Designing a minibinder against a Leptospira TetR-family regulator

The target is a TetR-family transcriptional regulator from Leptospira.

Target sequence: MAVRDPEDKKERILSSALRLFTERGFAATPMPELAKEAGIGAGTIYRYYKSKEELVNELYRFWKLKFHDALQKGFPKNASAKERFFHLWKALGNFYQEYPESFEFLELHSHSPYLDEESRKVTSETMQHLAAFLEDAKSRGEVRTELGSMELVSLCYGAFVGMVKLAKGGFVKLDKKALLRAGEILWRGIAS

Starting binder sequence: MKPREEISELMSEDTLELFLRVLSKDGDTKEYFKKNGVDPYDADSLSDEDYLFLIRYWKRFSR

Folding the sequences together gives this model.
């Protein structure tokens, strides 16, 4: 039976949304333009998503879950803090290398007022796991205690985001070697 | 490969638990959960059909 797959249209909508919400932002991307980009009728898109907010939040939660798993998969929870730090740091780099548009999407839309409570919960779960790692590392005497764990998360993650932005702008070359060197500098700065 | 085994290779157990809770409240995935009686807090009760649904959803944008 040759049945038109509704999941194919949904996937095209989500792919178009990823591209347009990343390139133009949320406000500048109306639903009819998303439908046009997805190759479907302007009215058809409303059968899948009642609003632009519903669409961006579903897309955000999907990619935030992917990001969360990239950090958590194979996390060596019984290893040294240094080993755990570099696992996370390399996972960030690998995620960006594999899904650069998705990473940019997540960063552009994080903390935005149109994100709903369920989207913020996914972000909160990821942040809680990162902070818990640093609290454990501090309790073992492996990480400095001058800053709170959430502040250390922000410091390290912000450095990664900053390097990505510079690389996207053409100011630096961000390859695997450069990323590793940056991680080494950060580790020396937070280690006890 | 059985769907239960495949999903264990695709994501961490921690992510599976979070994934189920998110999908139980999202749009048409919420409807799937209601229609099939999926308990988002009991991964062990999931059928092979449920795991195939999760795997298909997880693999979106895999390129």

Every structure and binding outcome here comes from prediction, not measurement.

Step 1 places R56L in helix 4 of the starting binder and shifts predicted binding unfavorably. Arg56 only grazes target Glu7, and leucine finds no lasting partner. Losing a positive charge near that glutamate may be the cost, though the contact is slight.

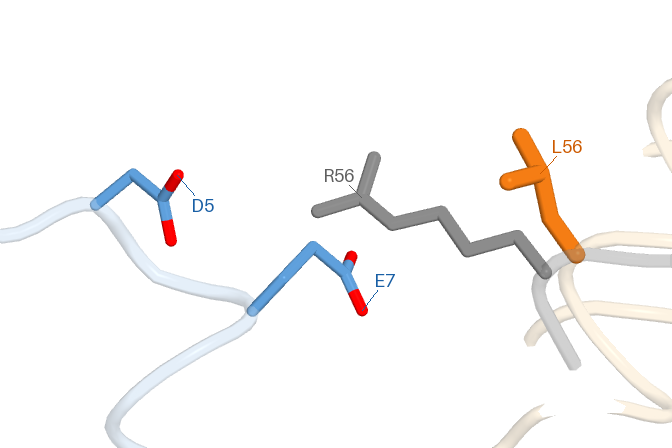
R56L beside target Asp5 and Glu7, with the old side chain gray, the new one orange and target residues blue. Each close-up shows one of several predicted models, with close polar atoms joined by dashes; only those that persist from model to model count as bonds in the text.

In step 2, predicted engagement by the S12P variant wanes. Binder Ser12, in the loop before helix 2, hydrogen-bonds to target Asp69 through both backbone and side chain. Proline can donate neither bond and rests against target Gln72 and Lys73 instead. Binder Thr15 also loses its bond to Asp69, so the likely damage is to a small polar network.

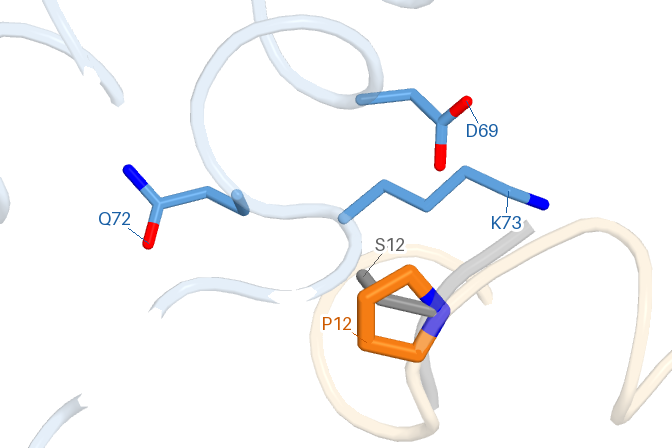
S12P with target Asp69, Gln72 and Lys73.

Step 3 assesses D14S+A43P, whose predicted binding is stronger than the starting design's. In helix 2, Asp14 only brushes target His68 and His129, whereas serine hydrogen-bonds to the first and lies against the second. Binder Arg21 also gains a salt bridge to target Glu125. Loop position 43 has no steady contact before or after, which makes serine the likelier contributor, but neither substitution is tested alone. Both are carried forward.

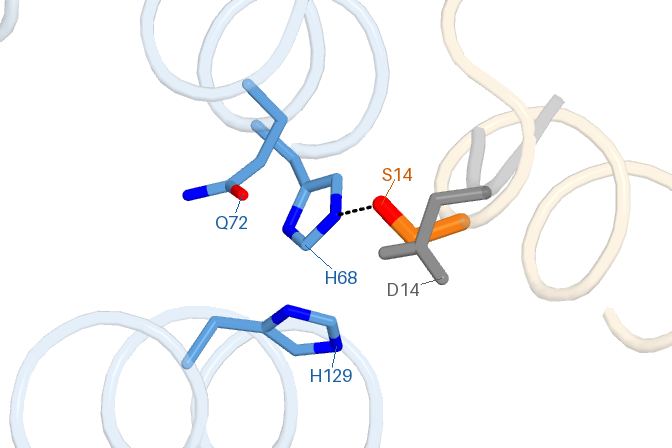
D14S with target His68, Gln72 and His129.

In step 4, L10S+F61D, placed in the best design so far, shifts predicted binding very unfavorably. Leu10 in helix 1 has only marginal contacts, but Phe61, in the binder's tail, nestles among target Leu14, Ser15, Phe62 and Trp63. The variant cannot be placed reliably on the target. A carboxylate probably suits this largely nonpolar patch poorly, although L10S may share the blame.

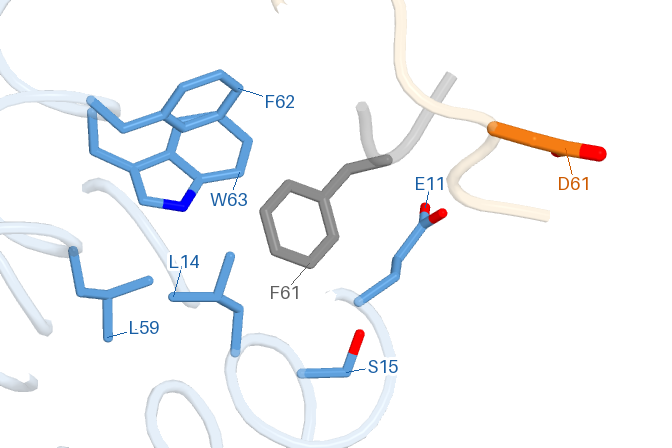
F61D laid onto the earlier design's pose, with target Glu11, Leu14, Ser15, Leu59, Phe62 and Trp63.

In step 5, modelled engagement by the R56E variant weakens. Arg56 has no steady partner in the best design so far, and glutamate only skims target Lys77 as the binder shifts position. Charge reversal may disturb docking, but the direct contacts do not explain the loss.

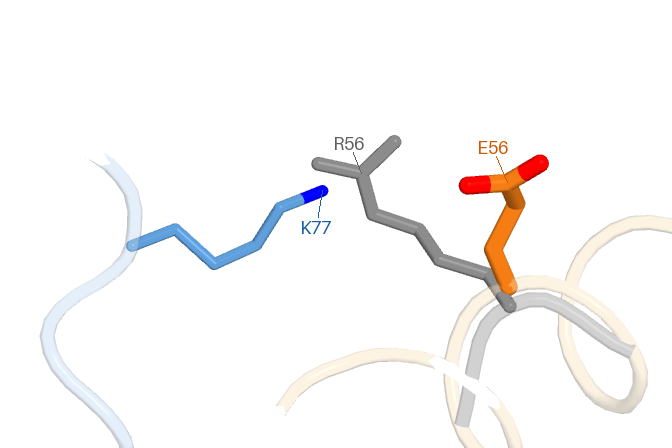
R56E near target Lys77, with the old binder laid onto the new pose.

Step 6 tests Y57I in helix 4, and predicted binding is stronger than that of the best design so far. Tyrosine's hydrogen bond to target Glu58 disappears, and isoleucine only brushes target Glu7 and Phe62. These contacts leave the gain unexplained. The substitution is kept.

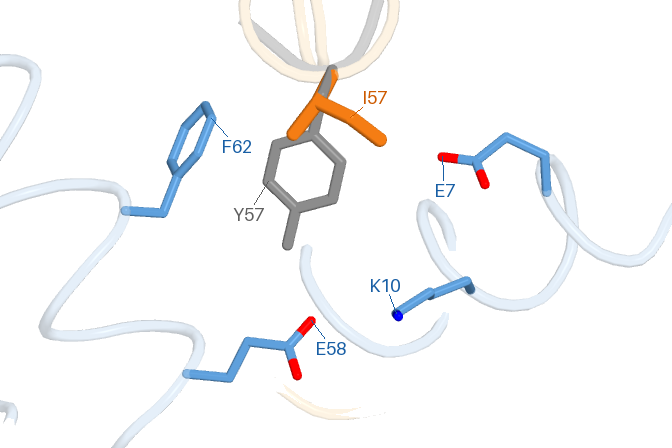
Y57I with target Glu7, Lys10, Glu58 and Phe62.

Step 7 puts V22I+K25Y in helix 2 and moves predicted binding sharply downward. Isoleucine keeps valine's contacts with target Arg61 and Leu65 and adds Val122. Tyrosine lies against target Arg61 and Glu118 but gives up lysine's salt bridge to the latter, and binder Arg60 loses its bridge to target Glu58. Lost charge pairing may outweigh the added packing, though the two substitutions cannot be separated.

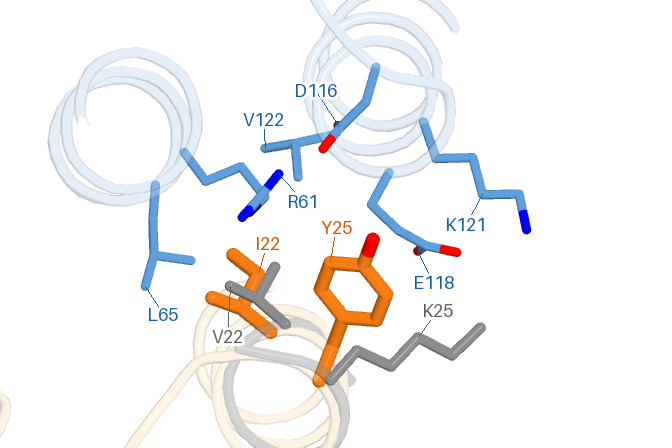
V22I+K25Y with target Arg61, Leu65, Asp116, Glu118, Lys121 and Val122.

In step 8, predicted engagement by the E31D variant persists about unchanged. Neither side chain at this helix 3 position holds a contact with the target, and the charge is the same. Glu31 stays.

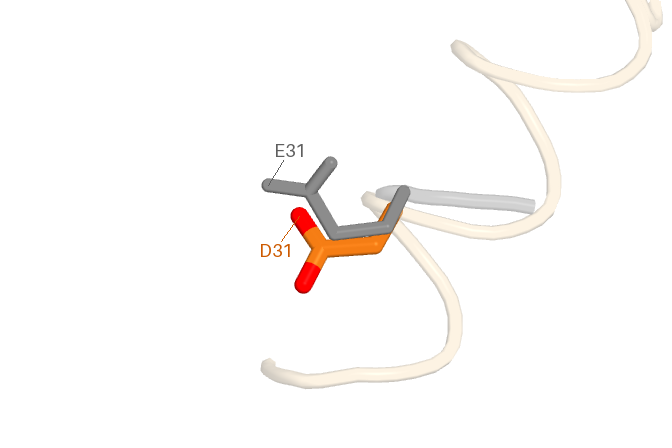
E31D, with no target residue close enough to draw.

Step 9 assesses L18R in helix 2, and computed binding is far weaker than that of the best design so far. Leu18 sits among target Leu65, His68, Val122 and Glu125. Arginine adds a hydrogen bond to His68 and a salt bridge to Glu125 but loses Val122, while binder Ser14 parts from target His129. The new polar bonds apparently cannot repay the cost of putting a charge where leucine fits.

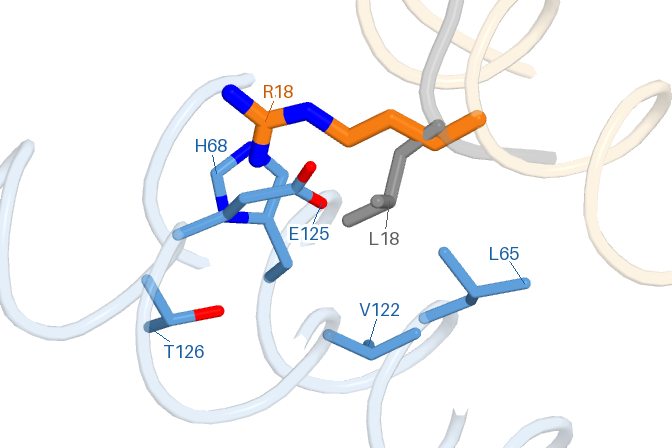
L18R with target Leu65, His68, Val122, Glu125 and Thr126.

In step 10, M11Q, in the loop after helix 1, shifts predicted binding strongly for the worse. Methionine and glutamine both merely graze the target around Asp69. Elsewhere, binder Ser14, Phe19 and Arg60 lose their packing against target His129, Leu65 and Lys10, respectively. Methionine may therefore help position the binding face indirectly.

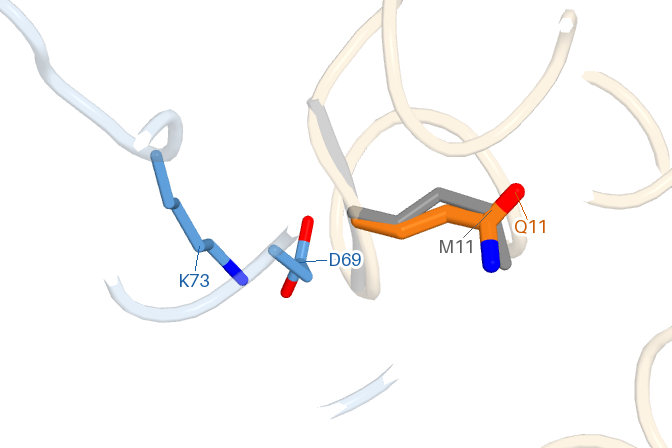
M11Q with target Asp69 and Lys73.

In step 11, expected engagement by the L18F+R63K variant falls steeply. Phenylalanine touches the same target residues as Leu18, but binder Ser14 loses hold of target His68 and His129, perhaps displaced by the larger ring. At the binder's C terminus, lysine fails to keep the salt bridge from Arg63 to target Glu11. Either substitution could be responsible.

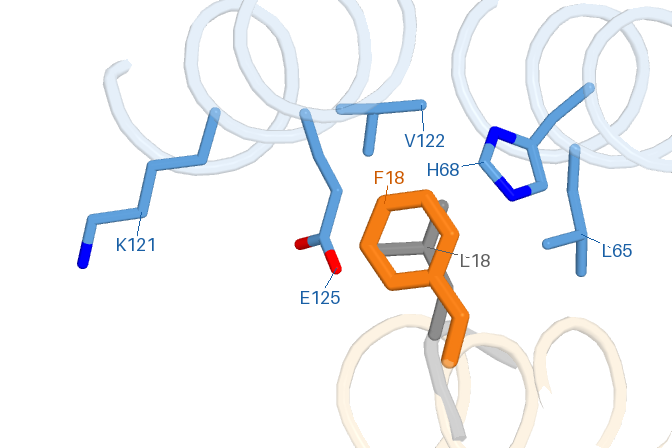
L18F with target Leu65, His68, Lys121, Val122 and Glu125.

Step 12 examines D26Q, in the loop after helix 2, and predicted binding exceeds that of the best design so far. Aspartate forms a salt bridge with target Arg61 but sits close to the negative charge of target Glu58. Neutral glutamine hydrogen-bonds to Arg61 and settles against Glu58, plausibly removing the repulsion while preserving a polar link. It is carried forward.

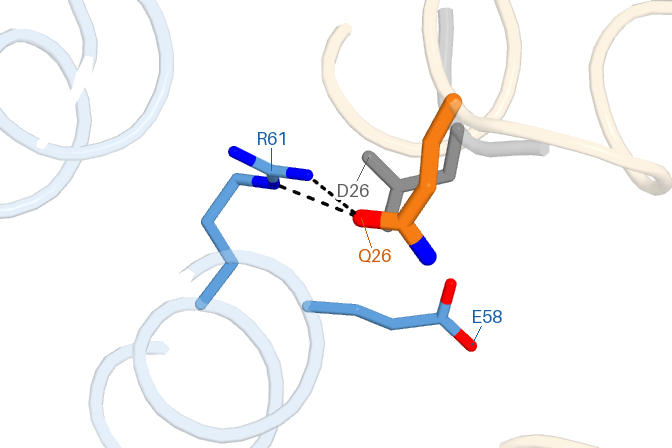
D26Q with target Glu58 and Arg61.

In step 13, S12H+L18N, placed in the best design so far, greatly lowers predicted binding. His12 keeps the backbone bond to target Asp69 but lacks the one made by serine's hydroxyl. Asn18 retains only target Leu65, losing His68, Val122 and Glu125. Both losses could matter.

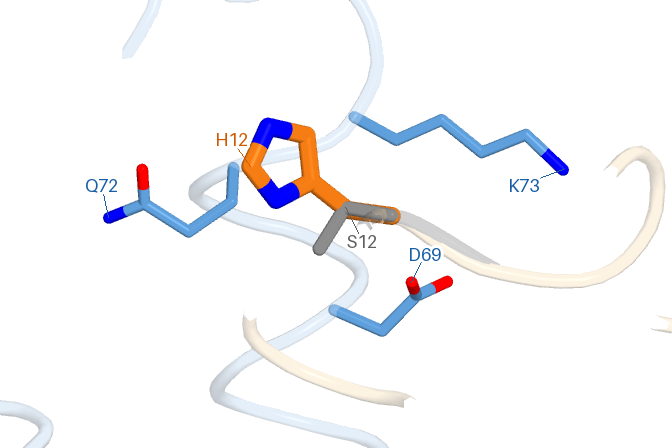
S12H with target Asp69, Gln72 and Lys73.

In step 14, modelled engagement by the L18N+D28L variant wanes sharply. Asn18 again reaches only target Leu65. In helix 3, replacing Asp28 trades a salt bridge with target Lys10 for contact with target Tyr48. The repeated large loss casts suspicion on the small, polar asparagine, although it never appears alone.

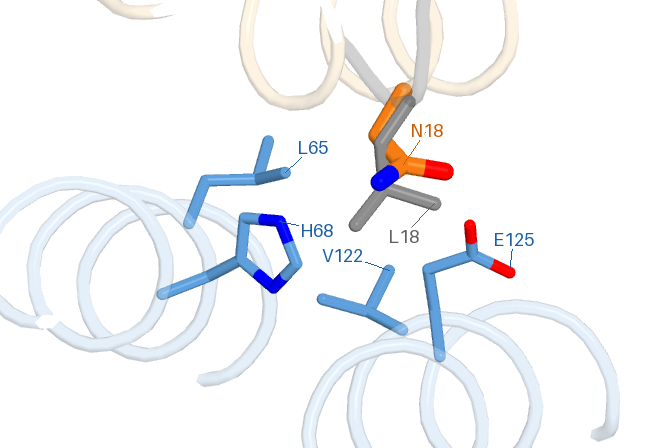
L18N with target Leu65, His68, Val122 and Glu125.

Step 15 assesses R60V in the tail, and predicted binding is on par with the best design so far. Valine gives up arginine's salt bridges to target Glu7 and Glu58 and its contact with Leu14, but still meets target Phe62 and adds Glu11. Relief of repulsion from target Lys10, and a new bridge from binder Arg56 to target Glu7, may compensate. Arg60 stays.

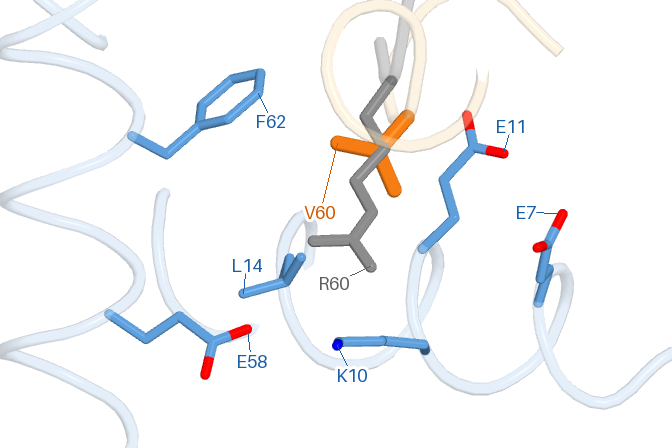
R60V with target Glu7, Lys10, Glu11, Leu14, Glu58 and Phe62.

In step 16, S12N+I57M shifts computed binding very unfavorably. Asn12 bonds to target Gln72 instead of Asp69, while binder Thr15 and Glu9 lose their hydrogen bonds to target Asp69 and Lys73, respectively. Met57 lacks even isoleucine's faint contact with target Phe62. Disruption around Asp69 echoes step 2, but methionine may contribute too.

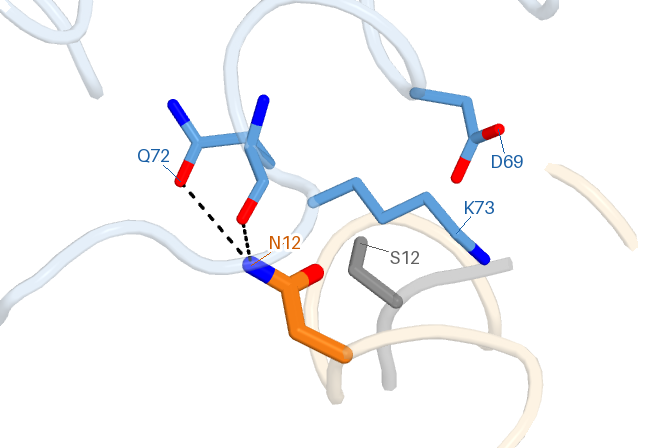
S12N with target Asp69, Gln72 and Lys73.

In step 17, predicted engagement by the E9A variant holds about steady. This helix 1 position bonds to target Lys73 through its backbone, which alanine does as well, so the side chain appears dispensable. The substitution is not adopted.

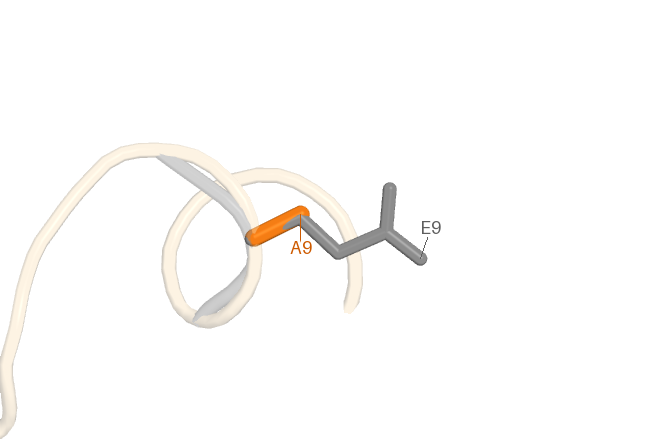
E9A, with no target residue close enough to draw.

The best design overall carries D14S+D26Q+A43P+Y57I and is predicted to bind far better than the start, with a confidently modelled interface.

Final binder sequence: MKPREEISELMSESTLELFLRVLSKQGDTKEYFKKNGVDPYDPDSLSDEDYLFLIRIWKRFSR

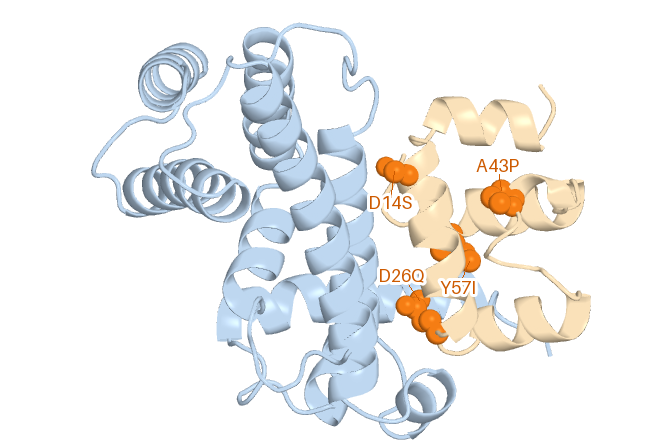
The whole final complex, with the target pale blue, the binder pale orange and side chains that differ from the start as orange spheres.

The predictions favor a binder that covers two largely nonpolar patches. Around target Leu65, binder position 18 is best served by a medium aliphatic side chain, leucine, supported by Phe19, Val22 and Trp58. Against target Leu14, Phe62 and Trp63, binder position 61 appears to want an aromatic ring. Of these binder positions only 18 is changed in isolation, so the others rest on contacts or paired substitutions.

Around those patches, the predictions favor small hydroxyl side chains, with binder Ser12 and Thr15 bonding to target Asp69 and binder Ser14 to target His68. They prefer a neutral amide at binder position 26, where target Glu58 adjoins Arg61, and the best design pairs Arg21, Lys25 and Asp28 with target Glu125, Glu118 and Lys10. Binder Met11, Arg56 and Ile57 are worth keeping despite little direct contact, while positions 9, 31 and 60 tolerate the substitutions tried. The predictions argue against breaking the network around target Asp69, against charged, polar or bulky replacements for binder Leu18, and probably against an acid in place of binder Phe61.